Building a nanobody against an Lrp/AsnC family regulator

The starting design is a nanobody that sits against a helix and a strand of an actinomycete Lrp/AsnC family transcriptional regulator, possibly just one domain of it. All structures and effects on binding here are computational calls, based on how a predicted interface scores, rather than measurements.

Target: MIRRFTAELDLTALGRPVQALVAVHVYPPSRAVLQPFRDWVHTVPEVMGIFITTGSDDFLLHVAVSSTDELYSFVADRLTRHKEVMEVRTHIIYEHLTRRAIEATRPVTPPRNSGPS

Starting nanobody: QVQLQESGGGLVQAGGSLRLSCAASGRTFSINSVGWFRQAPGKEREFVATVIWNGGRTVYADFVKGRFTLSRDNAKNMVYLQMNSLKPEDTAVYYCGAVEGNSILIRRPYLDYWGQGTQVTVSS

Computed backbone of the complex, before any changes:
Amino acid sequence: MIRRFTAELDLTALGRPVQALVAVHVYPPSRAVLQPFRDWVHTVPEVMGIFITTGSDDFLLHVAVSSTDELYSFVADRLTRHKEVMEVRTHIIYEHLTRRAIEATRPVTPPRNSGPS
Amino acid sequence: QVQLQESGGGLVQAGGSLRLSCAASGRTFSINSVGWFRQAPGKEREFVATVIWNGGRTVYADFVKGRFTLSRDNAKNMVYLQMNSLKPEDTAVYYCGAVEGNSILIRRPYLDYWGQGTQVTVSS
């Protein structure tokens, strides 16, 4: 089951060699506050992906920028304008490994031992 | 692990100035963010000022309106809050607070470490 075809982009070649996971805590955690913040972040070109998570942080942003100075400016100039942002934590990504082939957790076809053979 | 001690509070007339100090001791190398908070009688503790990124840009609550300046002396493990043009509504116990780890912006009033607080009283 394939939903779509996509390409994996080389962020370094696109001028974005610095990657970070930016954890953002928002308060109050109401739909009226979270949804506008989510919608705004979705428009930000530095944000490659958005994870809305449980726990102490509401958003985990995959950010890719040209330099650590640009990462600092994103936090200091953009995120701080949102008064609902209570805490920001950053994790610089030195390596991101992904699995090229994803296996199902259950058979796509019946197991062989379930057949009459 | 980390201990914080505020000082510099006192009684001052409206329009006056005070300089608060926060001394950090213990395992201070693990502290990435320090900020000032205050609690007036009958109110919840509220954010006043913090520094982003090891003494980089400072962030202030809206009510500060340029009257307060946060600074840091890393050699002495000190954080200062210079408060000018004080108003009676600034009367509160002022706390410094800290969080370990990779936090680079903190405005929430529940942190890992707090000082004992210093009273600031502004008379009209």

Numbering runs sequentially along each chain, not by an antibody scheme. Nanobody CDR3 residues 102 to 108 lie along the target strand from M86 to H91, pairing backbone to backbone. CDR2 rests on the target helix around Y72 and A76, and framework D62 forms a salt bridge with target K83. Each step makes swaps in the parent, the best nanobody so far. Swapped residues are always the nanobody's, and the residues they touch are the target's.

1. What does S103W/I106Y do, given that both old residues touch E87 and the serine hydrogen-bonds to it? The modelled interface deteriorates. No reliable pose emerges, perhaps because two large rings are hard to fit beside the strand.

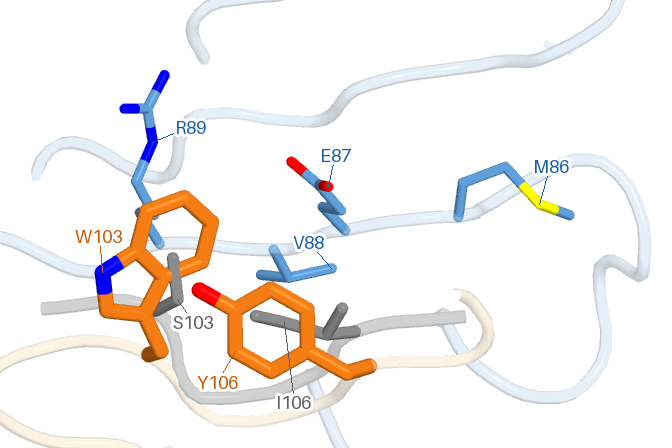
S103W/I106Y near target M86 to R89, with old side chains gray, new ones orange and target residues blue. Here and below, any dashes link polar atoms that lie close in one sampled model; some don't hold up in repeat predictions, and the text doesn't count them.

2. How does S103D/L105N/R107V fare? S103 bonds to E87, L105 lies against T80 and V88, and R107 hydrogen-bonds to the backbone of T80, V85 and M86. Predicted affinity is lower, and the placement is uncertain. An acid beside E87, a polar group at a greasy contact and the missing arginine could each contribute.

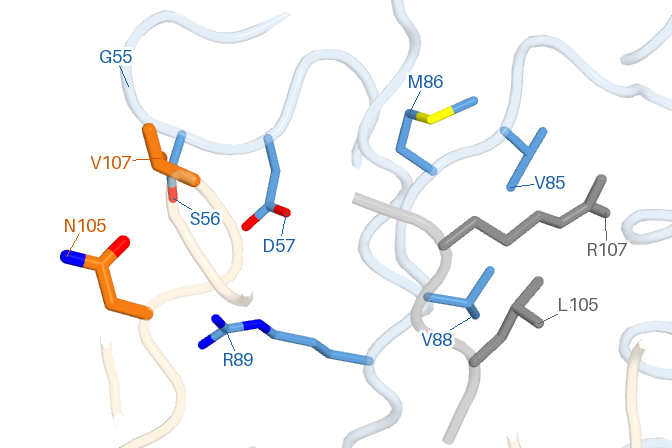
R107V and L105N laid onto the parent's pose, with target G55 to D57, V85, M86, V88 and R89.

3. What about L105F/I106L, where L105 touches T80 and V88, and I106 touches E87? The score is about level. Both new residues keep those partners, while nanobody R107 loses its packing on T80 and R108 its backbone bond to M86.

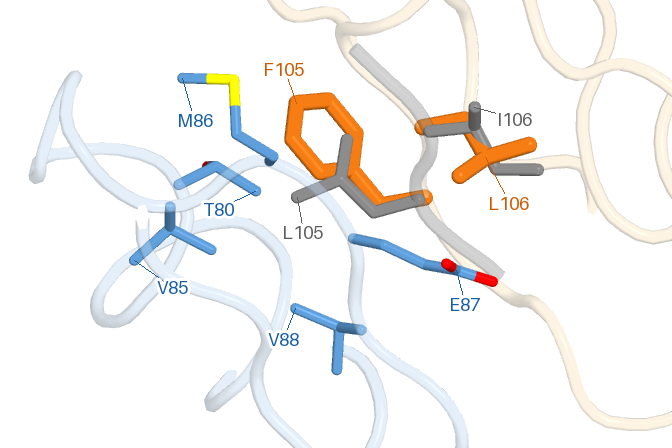
L105F/I106L with target T80 and V85 to V88.

4. W53 rests on L71 and Y72, and N102 hydrogen-bonds to T90 and H91, so what follows from W53V/N102Y? The variant is inferior by the score and has no dependable pose. Either the shrunken helix contact or the added bulk by the strand might be responsible.

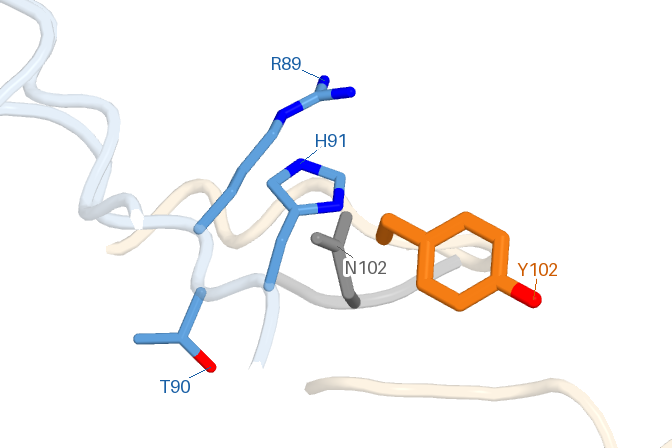
N102Y laid onto the parent's pose, with target R89, T90 and H91.

5. What happens with R57Q/N102F, which replaces the salt-bridge partner of D77 and the asparagine bonded to T90 and H91? The modelled interface deteriorates, leaving the pose in doubt. A ring at 102 is again a suspect, but so is the lost charge at 57.

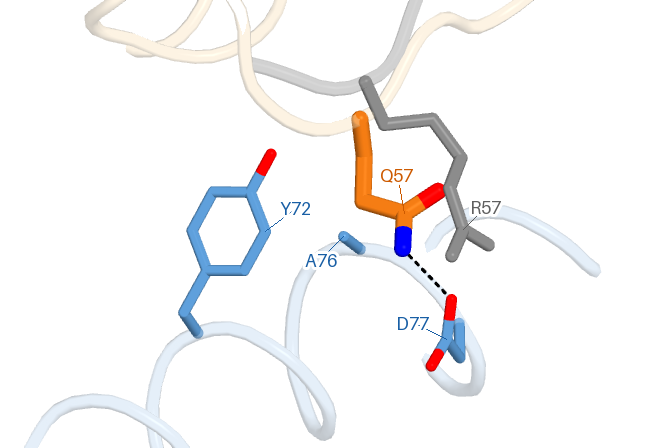
R57Q with target Y72, A76 and D77.

6. And N102Q alone, which lengthens the amide that meets T90 and H91? Predicted affinity is essentially unchanged. Q102 merely leans on H91, suggesting that the asparagine's hydrogen bonds are not essential.

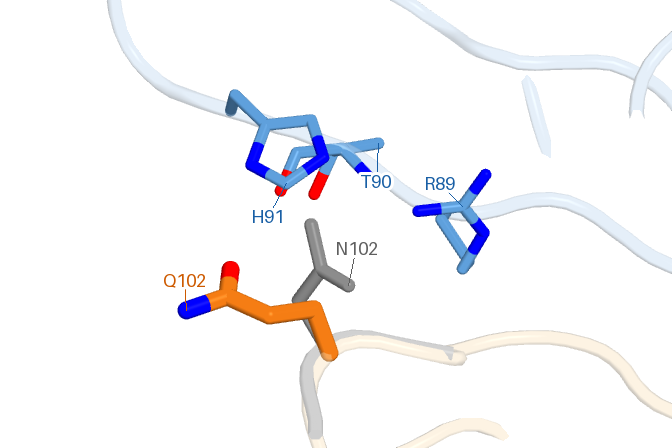
N102Q with target R89, T90 and H91.

7. What does L105F do by itself, at the contact with T80 and V88? The modelled interface improves, and this becomes the parent. F105 keeps both partners and its backbone bond to V88, and also reaches V85. The ring probably fills this nonpolar patch more fully, so I106L may have offset the benefit in step 3.

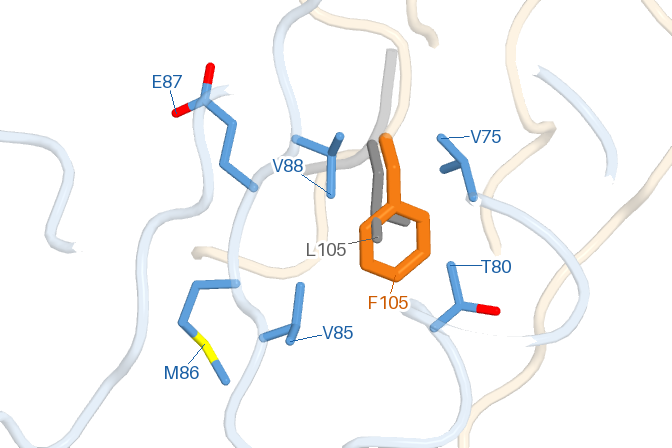
L105F with target V75, T80 and V85 to V88.

8. R57 touches A76 and pairs with D77, while I106 lies on E87, so how does R57K/I106K compare? Predicted affinity is much higher, and both swaps are carried forward. K57 moves its salt bridge to D69, hydrogen-bonds to S73 and lies along Y72 and A76. K106 still touches E87, where positive charge may help, though no salt bridge appears. Their shares of the gain cannot be separated.

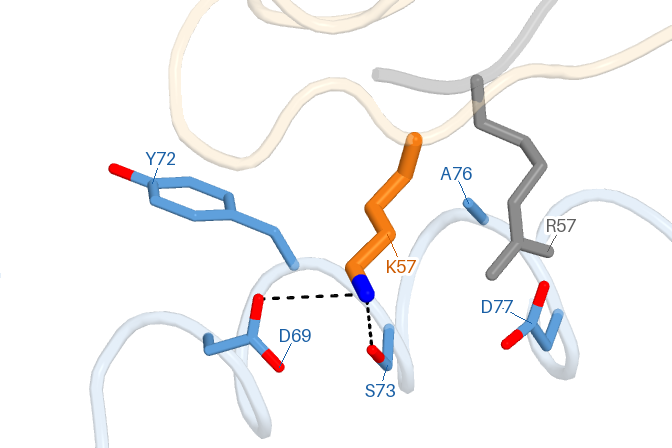
R57K with target D69, Y72, S73, A76 and D77.

9. What comes of I52M/F105K, with I52 sitting on Y72 and A76, and F105 on T80 and V88? The variant is far inferior by the score and cannot be placed with confidence. Pushing a charge into the nonpolar patch is a likely cost, though the methionine may also matter.

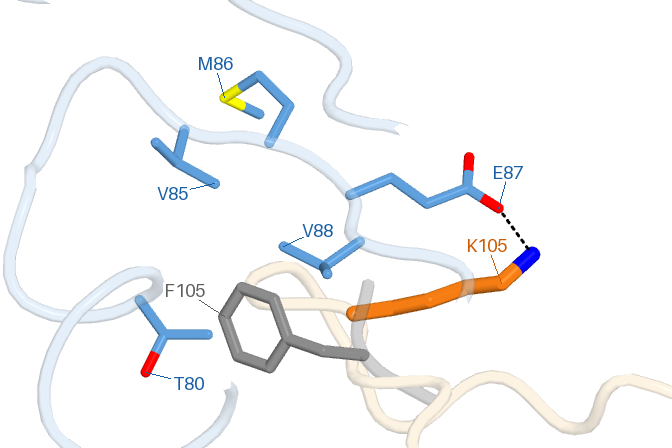
F105K with target T80 and V85 to V88.

10. How about N54I/G55S/S103R? N54 touches Y72, G55 grazes D69, and S103 bonds to E87 while touching R89. The modelled interface deteriorates sharply. I54 and S55 both meet Y72, and R103 keeps the serine's neighbours without the hydrogen bond. This step alone cannot say which swap matters.

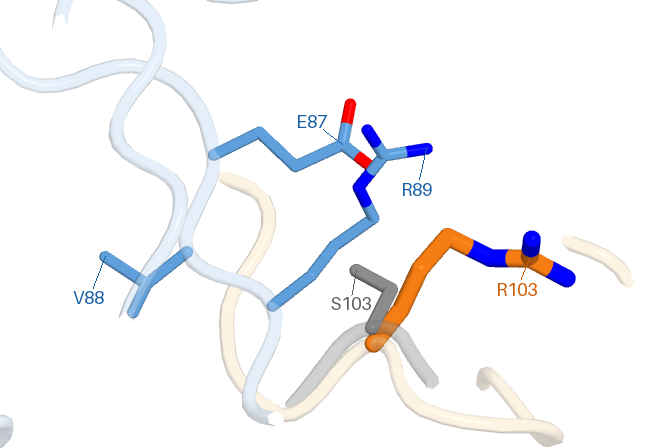
S103R with target E87, V88 and R89.

11. R108 now rests on Y27 and M86, so what does reversing its charge with R108E do? Predicted affinity is lower. E108 keeps only M86, and farther off, nanobody K57 loses its salt bridge to D69. An acid may be unwelcome so near target E87.

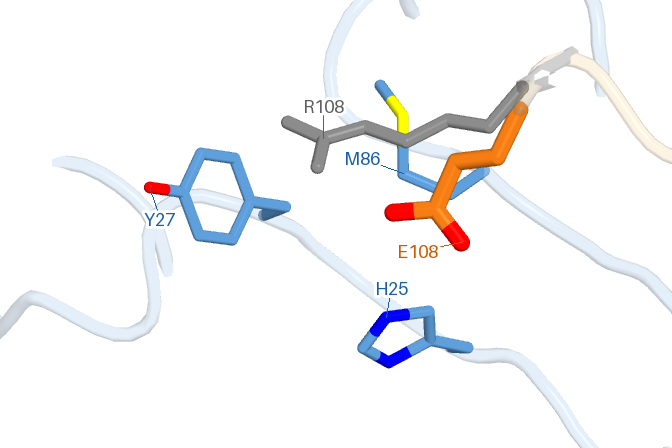
R108E with target H25, Y27 and M86.

12. What is the effect of G55S/I104V, where G55 brushes D69 and I104 contacts Y72, V75, V88 and T90? It is inferior by the score. S55 meets Y72, while V104 holds the strand but no longer reaches the helix. Either the lost reach or the lost glycine flexibility could matter.

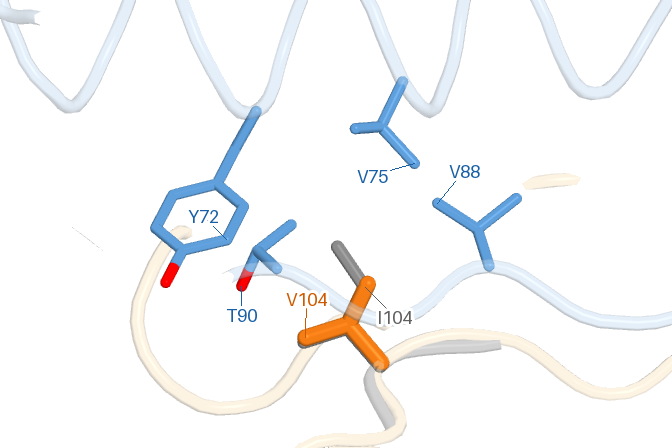
I104V with target Y72, V75, V88 and T90.

13. And N54I/S103R/I104V, altering the contact with Y72, the bond to E87 and the side chain spanning helix and strand? Predicted affinity is much lower. Most contacts survive, though R103 lacks the hydrogen bond and V104 misses V75. The N54I/S103R pair, shared with step 10, comes under suspicion.

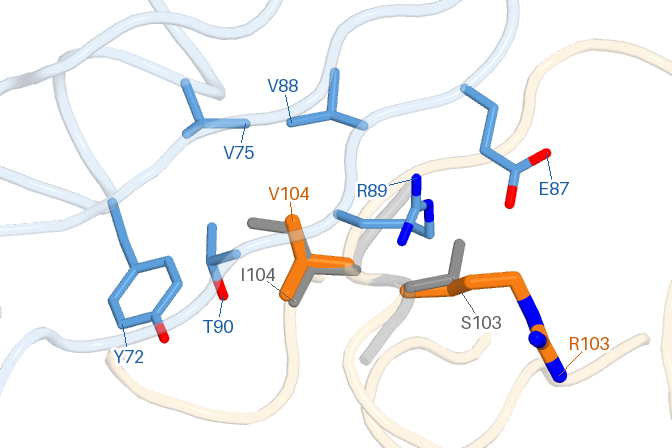
I104V and S103R with target Y72, V75 and E87 to T90.

14. What if S103G/I104V shrinks both the serine on E87 and R89 and the isoleucine between helix and strand? The modelled interface deteriorates greatly. Both new residues only skim V88 and R89, and the backbone bond from 104 to V88 disappears. Glycine may leave this stretch too flexible to pair well.

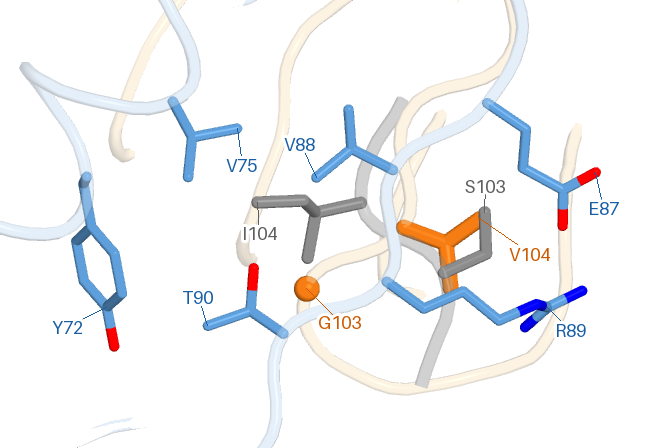
I104V and S103G with target Y72, V75 and E87 to T90.

15. What does S103R do alone, replacing the serine bonded to E87? It is far inferior by the score, so this swap could account for steps 10 and 13. R103 touches E87 and R89 but forms no salt bridge. A long, positive side chain probably sits badly beside the target's own arginine.

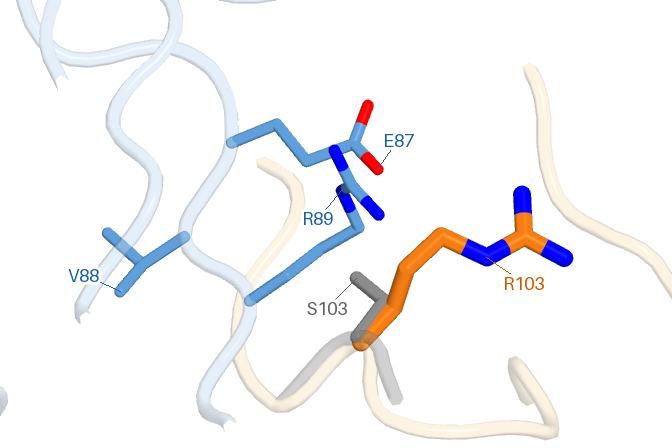
S103R with target E87, V88 and R89.

16. How does N32S/S103V/I104V fare? N32 in CDR1 has no lasting target contact, S103 meets E87 and R89, and I104 spans helix and strand. Predicted affinity is higher, and all three swaps enter the parent. S32 stays clear of the target, V103 keeps both neighbours without the hydrogen bond, and V104 touches only V88 and T90. The contacts do not explain the gain. Valine's preference for strands may help at 103, but no swap is isolated.

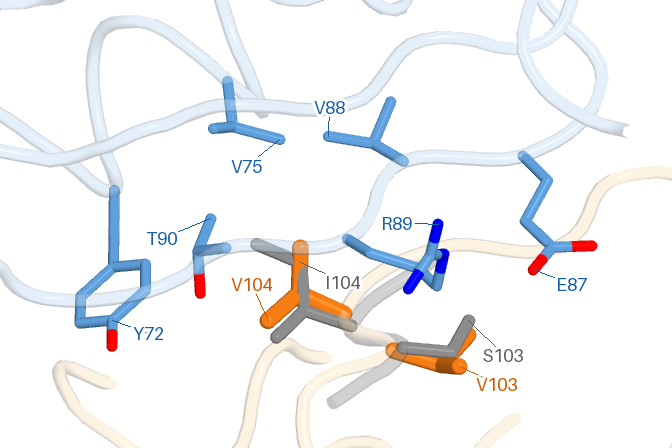
I104V and S103V with target Y72, V75 and E87 to T90.

17. What about N102E/R107S, when N102 bonds to T90 and H91, and R107 to the backbone of T80, H82, K83, V85 and M86? The modelled interface deteriorates severely, with no trustworthy pose. Serine is probably too short to sustain the arginine's network, although the new acid may share the blame.

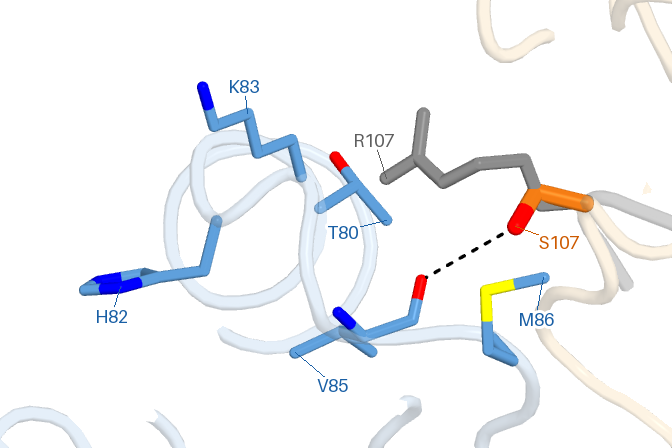
R107S with target T80, H82, K83, V85 and M86.

The best design comes from step 16 and carries N32S/R57K/S103V/I104V/L105F/I106K. Its predicted interface is confident, and it is far superior to the start by the score.

Final nanobody: QVQLQESGGGLVQAGGSLRLSCAASGRTFSISSVGWFRQAPGKEREFVATVIWNGGKTVYADFVKGRFTLSRDNAKNMVYLQMNSLKPEDTAVYYCGAVEGNVVFKRRPYLDYWGQGTQVTVSS

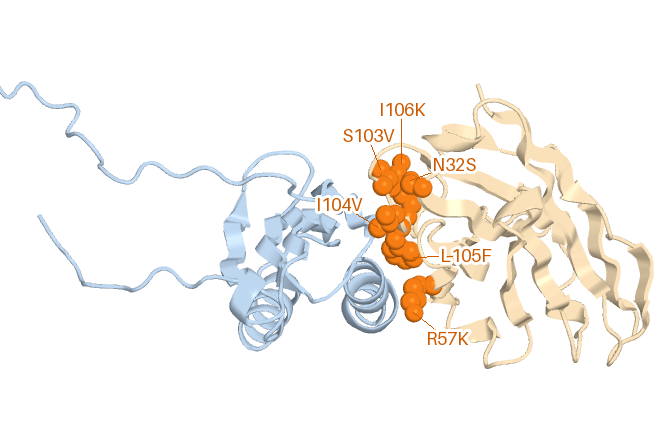
The final complex, with the target pale blue, the nanobody pale orange and side chains that differ from the start as orange spheres.

The predictions favor a CDR3 that pairs with the target strand through backbone bonds from nanobody positions 102, 104, 105 and 107. The clearest single gain is phenylalanine at 105, against target T80 and V88. Position 103 suits a compact serine or valine, 104 a branched nonpolar residue, and 102 either asparagine or glutamine. Arginine is favored at 107, bonding to the target backbone from T80 to M86, and at 108. Lysines at 57, facing target D69 and S73, and at 106, beside target E87, are favored as a pair. Nonpolar I52 and V59 cover the helix.

The predictions argue most directly against arginine at 103 and glutamate at 108. On weaker evidence from combined swaps, they also disfavor glycine, aspartate or tryptophan at 103, rings at 102, polar or charged residues at 105, and short side chains at 107.